# Designing a minibinder against a bacterial ArsC family protein

The target is an ArsC family protein from bacteria: MTIFCYPNCSTCKRAIAYLESNGISYSYRNIQTQRPDKRELEAIIRQSGKDSKKFFNTSGQVYRSLALKEKLSHLKDDQILELLSSDGMLVKRPLLVCEQGVLVGFKESEWDAFFIRRGDAS

The starting binder: GYYNYYEDPEYFQKALRVIRRIVKKYFGKLSYEEIREEVKRELGDNYMPFNLLRILYILEAAQ

Structure prediction before any mutation:
Amino acid sequence: MTIFCYPNCSTCKRAIAYLESNGISYSYRNIQTQRPDKRELEAIIRQSGKDSKKFFNTSGQVYRSLALKEKLSHLKDDQILELLSSDGMLVKRPLLVCEQGVLVGFKESEWDAFFIRRGDAS
Amino acid sequence: GYYNYYEDPEYFQKALRVIRRIVKKYFGKLSYEEIREEVKRELGDNYMPFNLLRILYILEAAQ
């Protein structure tokens, strides 16, 4: 399984601590310097079953400075995918990808339910 | 080289102003590569924020 993170992100640190404390193996990718390209990101979003707009880092500087919240409703899915693939800092992190699904952001209860279903958490 | 403009608010605002102006002025008149060269001329090679240019170009195309 792969986790996409930004090193100075507190929620990413909490997610990593969660994985390690539960003995869960993972591969780490820096979401800025080792970001998913458009094709990989499309596959991740499709696997998640979530709307592509859910993948934006809405607390991020670029998202807020460009007022993306007001603009996304006028964009087609391919344009949204182009935006998300243009800059890893636009993508919500942590982003966890494995065979069993995708987790976007860190919410302990959501992660507990996911890993209990997988059989990784006791 | 690489410049992390996310950690430089003054540069970020300057880059935003310059890119918006150039993209708005030349969209539909110049190619993306020609617009990129105009931005590069004004901001310089060492601090060219290619990601931000791409984002602003996509947003302009969507209007």

All structures and effects on binding described here come from computer prediction, and none from laboratory measurement.

Mutant 1. Two swaps are made in the starting design, the first reference: L16M in helix 1 and L59I in helix 3. Binder L16 rests on target L66, and L59 lies against target L66, L68, K71 and L83. The mutant is expected to be a weaker binder. M16 keeps L66 and adds S65, while I59 loses L83. Either side chain may fit this largely hydrophobic surface less well, but their effects cannot be separated.

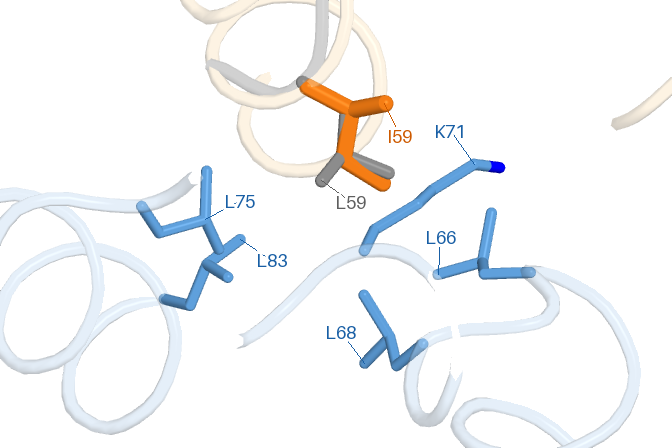
L59I beside target L66, L68, K71, L75 and L83, with the old side chain gray, the new one orange and target residues blue. These views use one predicted model apiece and draw its polar contacts as dashes; the text goes by what most predictions agree on, which may be fewer bonds.

Mutant 2. N51R replaces a small helix 3 residue that lies against target D87. Weaker binding is expected. The arginine forms a salt bridge with D87, but also brings its positive charge close to target R35. Repulsion, or the difficulty of housing a long side chain here, probably outweighs the new ion pair.

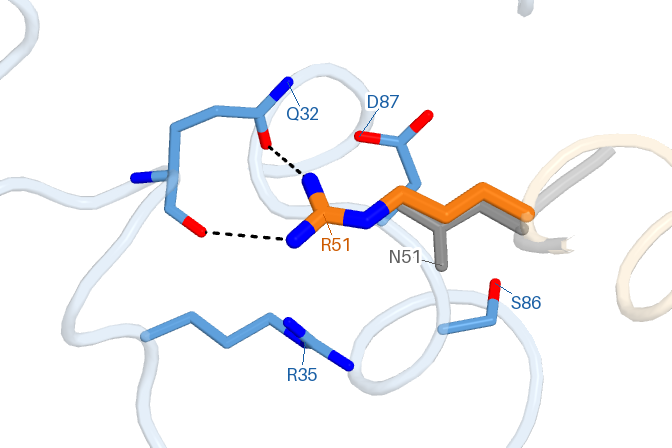
N51R with target Q32, R35, S86 and D87.

Mutant 3. N51G removes the same side chain, the one next to target D87. The mutant is expected to bind about as well as the reference. Glycine only grazes target S86 and D87, which suggests that the asparagine contributes little and that empty space is tolerated here.

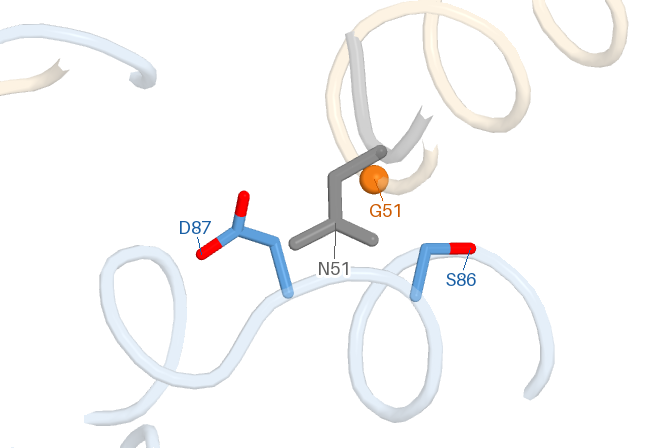
N51G with target S86 and D87.

Mutant 4. Y6S shortens a binder loop residue that contacts target V62, D87 and M89 and hydrogen-bonds to D87. Predicted binding is essentially unchanged. The serine makes only glancing contact with Q61 and the target's own Y6, but binder Y5 now settles on V62. A neighboring ring may thus make up for part of the loss.

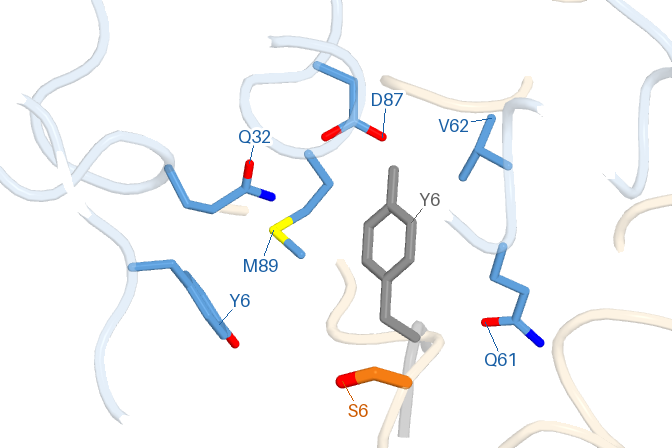
Binder Y6S with target Y6, Q32, Q61, V62, D87 and M89.

Mutant 5. Y2G deletes a loop tyrosine that hydrogen-bonds to target Q32. No real change in binding is expected. Glycine has no lasting contact with the target. An exposed hydrogen bond near a chain end is plausibly worth little, since water can satisfy both partners.

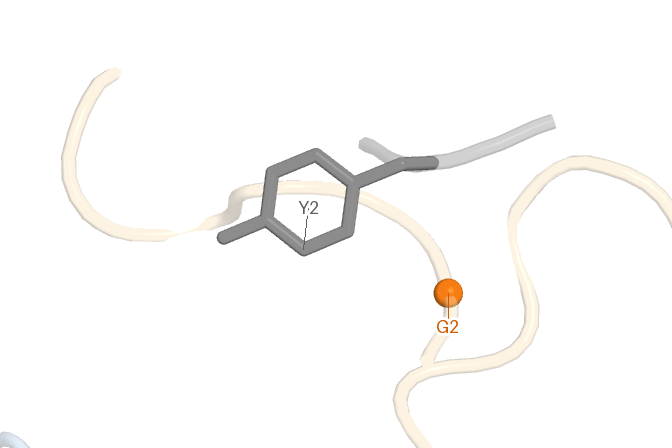
Y2G, with the old binder laid onto the new pose and no target residue near enough to draw.

Mutant 6. A61S adds a hydroxyl near the end of helix 3, where the alanine has no regular target partner. The mutant is expected to be a comparable binder. The serine just brushes target Q79, apparently too lightly to matter.

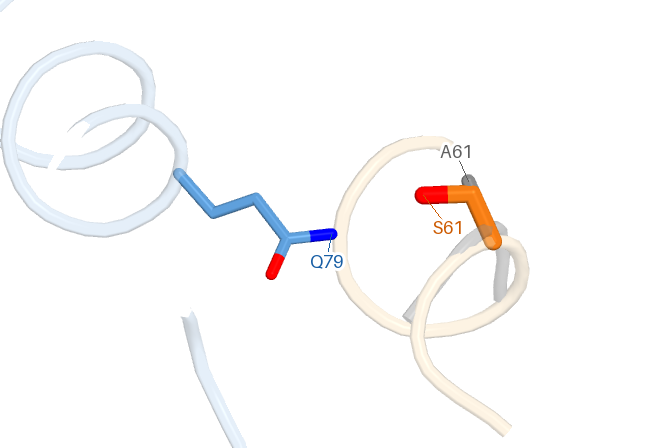
A61S with target Q79.

Mutant 7. A62K puts a long, charged side chain in place of an alanine that grazes target L75 and Q79. This one is expected to be a weaker binder. The lysine lies against L75 and gains no salt bridge. Holding a flexible, charged group beside a leucine may cost more than the added contact returns.

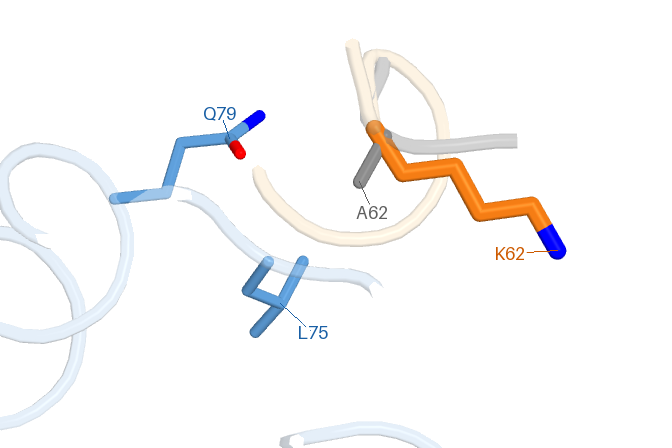
A62K with target L75 and Q79.

Mutant 8. E7Y changes a binder loop glutamate that only skims target Y6. Binding is predicted to stay about level. The new ring finds no stable partner, and binder Y6 no longer packs against target D87. Neither the negative charge nor an added ring seems to count for much at position 7.

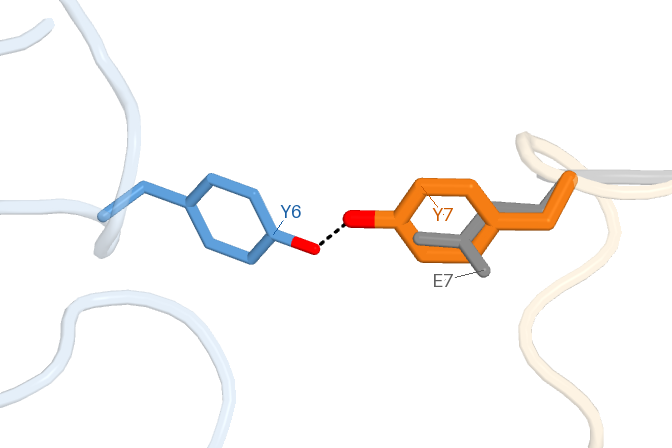
Binder E7Y with target Y6.

Mutant 9. L56I alters the branching of a helix 3 residue that touches target L66. The expected strength of binding is much the same. Isoleucine keeps the contact, so L66 appears to accept either hydrophobic shape from this direction.

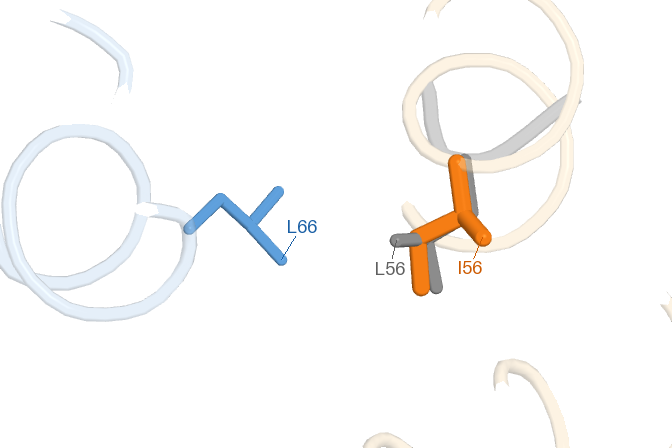
L56I with target L66.

Mutant 10. N51Y places an aromatic ring where asparagine meets target D87. The mutant is expected to be a much weaker binder. Tyrosine gives up D87, instead leaning on target R35 and hydrogen-bonding to it. With glycine tolerated and both arginine and tyrosine penalized, the simplest inference is that position 51 has little room for bulk, even when the larger residue makes an attractive contact.

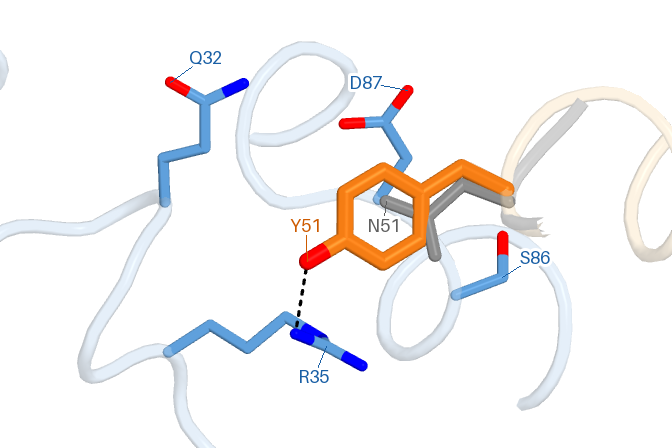
N51Y with target Q32, R35, S86 and D87.

Mutant 11. F12N replaces a helix 1 ring that covers target Q61, V62 and S65. A weaker binder is expected. Asparagine holds none of these contacts, and the packing around target L66 shifts, with binder L52 and I55 arriving and L59 leaving. The small polar side chain probably cannot bury V62 and its neighbors as the ring does.

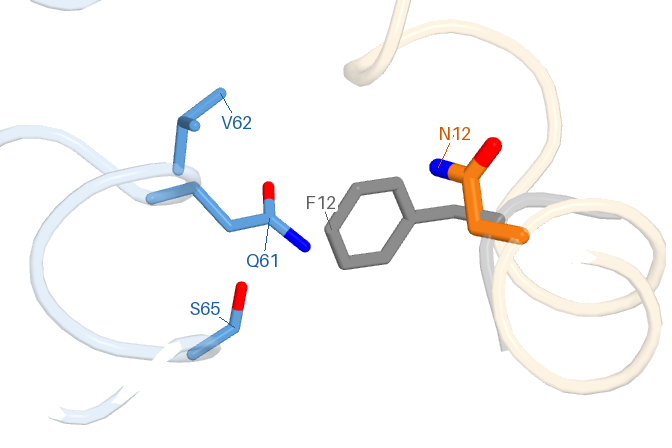
F12N with target Q61, V62 and S65.

Mutant 12. Y47W enlarges an aromatic residue in helix 3 that has no persistent target contact. The mutant is expected to be a stronger binder and becomes the reference. Tryptophan packs against target Q32, while I55 gains contact with target L66 and L59 loses it. The I55 contact also appears in weaker mutants, so the likelier cause is the broad indole reaching surface that tyrosine does not.

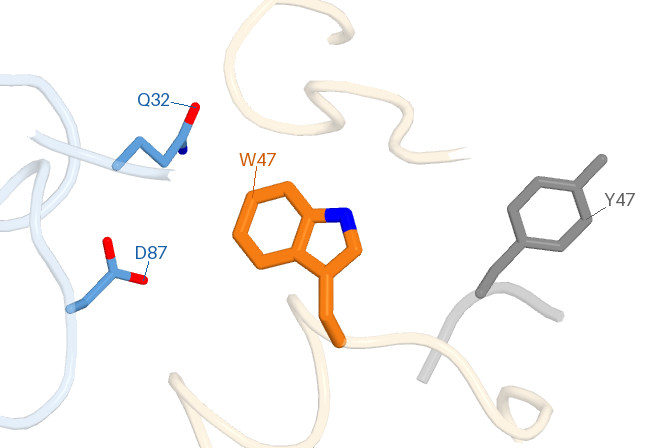
Y47W with target Q32 and D87, the old binder laid onto the new pose.

Mutant 13. R20S and L56A are made together. Binder R20, in helix 1, hydrogen-bonds to the backbone of target S65, and L56 touches target L66. Predicted binding matches that of the new reference fairly closely. Both contacts disappear, and binder L52 picks up target V62. The lost contacts may be dispensable, although compensation within the pair cannot be excluded.

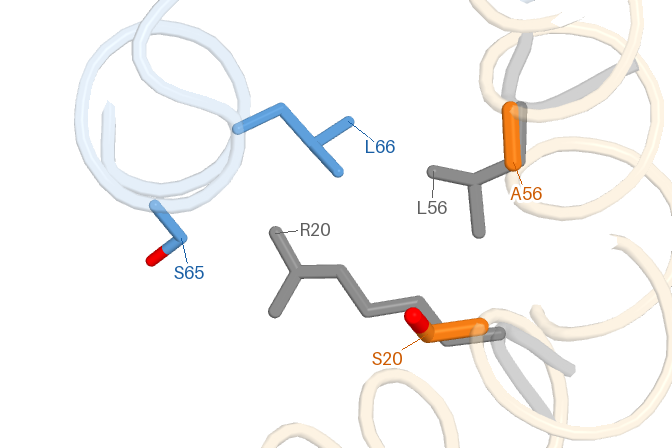
R20S and L56A with target S65 and L66.

Mutant 14. I55K introduces a charge where helix 3 meets target L66, L83 and L90. The result is expected to be a far weaker binder. Lysine retains L66 and L83 and forms a salt bridge with target D87, but loses L90. The disturbance spreads: despite some new contacts elsewhere, binder F12 leaves V62, L16 leaves L66 and N51 leaves D87. A cluster of leucines is probably a poor home for a charge, even one with an acidic partner nearby.

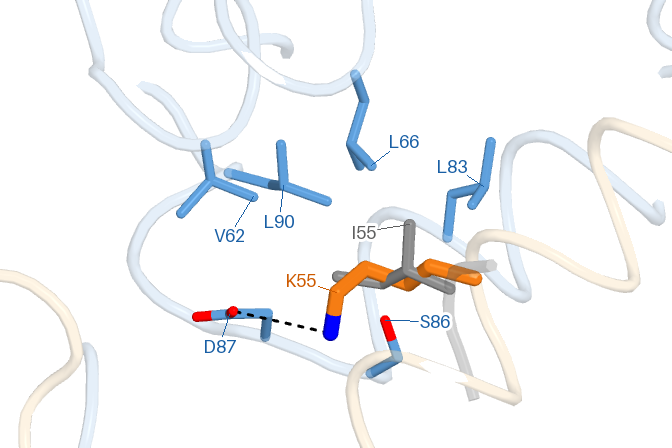
I55K with target V62, L66, L83, S86, D87 and L90.

Mutant 15. L59V trims a residue that now contacts target L68, K71 and L83. The mutant is expected to be neither stronger nor weaker to any clear degree. Valine keeps only K71. Position 59 therefore seems able to give up some packing, which cautions against blaming the lost L83 contact for the outcome of mutant 1.

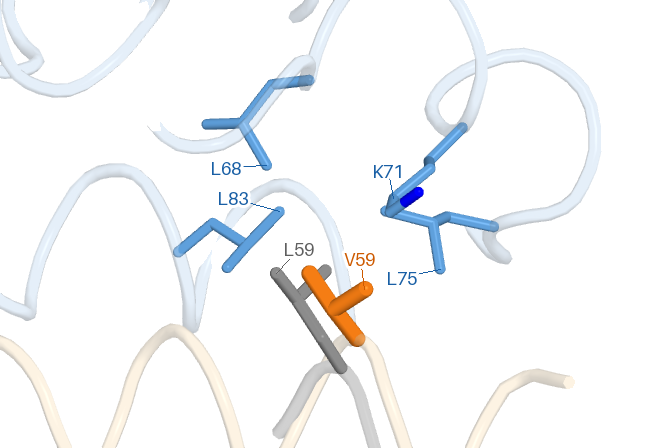
L59V with target L68, K71, L75 and L83.

Mutant 16. Y2G is tested again, this time in the W47 reference, where the tyrosine lies on target Q32 and T33. Once more, binding is expected to be about the same. Glycine loses both contacts, so the tyrosine appears dispensable whether it hydrogen-bonds or packs.

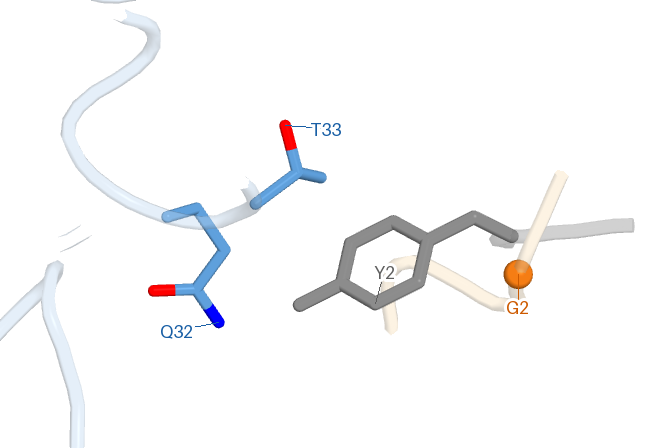
Y2G with target Q32 and T33.

Mutant 17. I58T puts a smaller, hydroxyl-bearing residue into helix 3, where isoleucine touches target E82 and L83. This mutant is expected to be a stronger binder and takes over as the reference. Threonine keeps both partners and adds Q79, and binder R54 gains a hydrogen bond to the backbone of target S85. Its mixed character may suit this boundary between a leucine and polar residues, and its smaller size may let the helix sit closer.

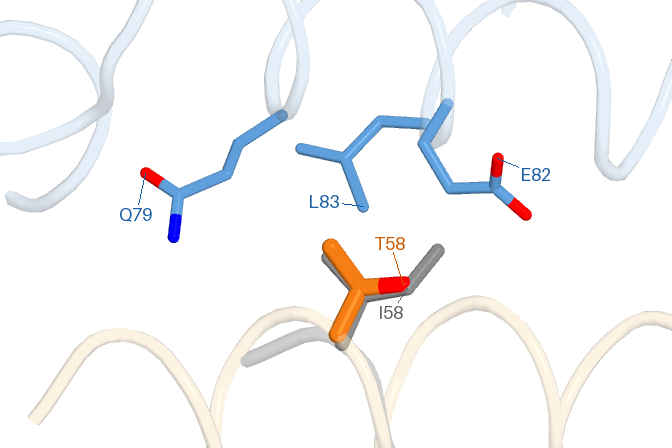
I58T with target Q79, E82 and L83.

Mutant 18. Y3P and Y5M replace two tyrosines in the binder's N-terminal loop, neither in steady contact with the target. Stronger binding is expected, and both swaps enter the reference. P3 stays clear of the target and M5 only grazes Q61. Binder Y2 leaves target Q32 and T33, and binder N4 loses a hydrogen bond to target Y6. The contacts do not explain the gain; a change in loop conformation is possible, but neither swap can be credited alone.

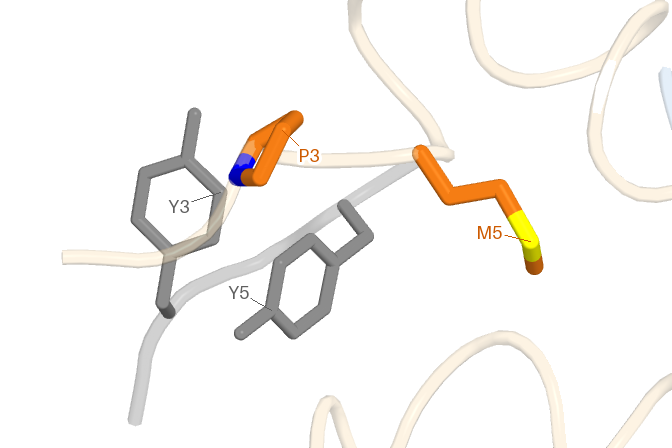
Y3P and Y5M, with no target residue near enough to draw.

Mutant 19. E7K reverses the charge of the loop residue that skims target Y6, and I19S changes a helix 1 residue with no sustained target contact. The mutant is expected to be a much weaker binder. Neither new residue engages the target. Binder Y6 stops packing on target D87, N51 loses a hydrogen bond it makes to target R35 in the reference, and R54 moves away from R35. Serine may weaken the binder's own hydrophobic core, or the positive charge may unsettle the loop; the pair leaves this open.

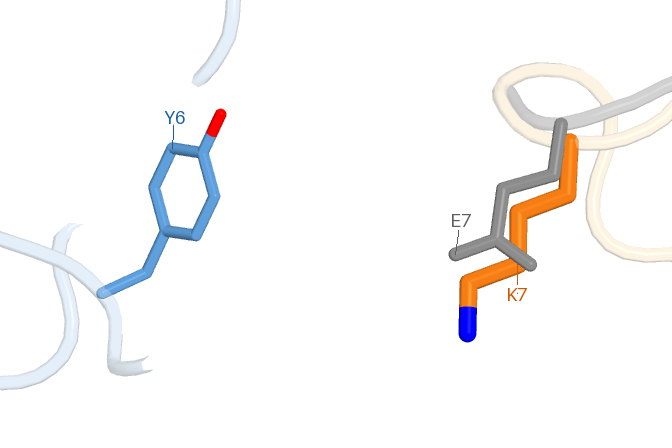
Binder E7K with target Y6.

The best design overall is mutant 18, which carries Y3P, Y5M, Y47W and I58T. It is expected to be a much stronger binder than the starting design, and its interface is predicted with confidence.

Its sequence: GYPNMYEDPEYFQKALRVIRRIVKKYFGKLSYEEIREEVKRELGDNWMPFNLLRILYTLEAAQ

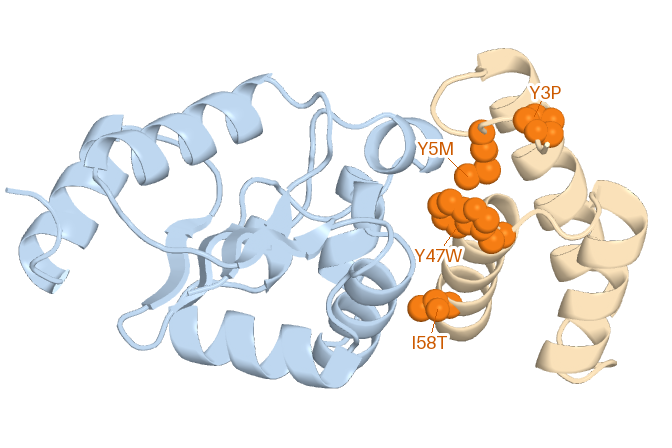
The final complex, with the target pale blue, the binder pale orange and side chains that differ from the start as orange spheres.

Against this target, the predictions favor a hydrophobic center with a carefully sized rim. Binder I55 supplies a nonpolar side chain to target L66, L83 and L90, supported by L16 on L66 and L59 on L68, K71 and L83, although valine also serves at 59. In helix 1, the F12 ring over target Q61, V62 and S65 is preferred to a small polar residue.

At the rim, the predictions favor tryptophan at binder position 47 against target Q32, threonine at 58 against Q79, E82 and L83, and a small residue at 51 beside R35, S86 and D87. Binder R54 forms a salt bridge with target E82 and hydrogen bonds with S85, though no swap tests its worth. The loop does better with P3 and M5 together, while the binder's Y2 and even its well-connected Y6 seem replaceable.

The changes to avoid are lysine at 55 or 62, bulk at 51, loss of the ring at 12, and the pairs L16M with L59I and E7K with I19S. In these models, a new salt bridge or hydrogen bond does not rescue a side chain whose size or polarity ill suits its surroundings.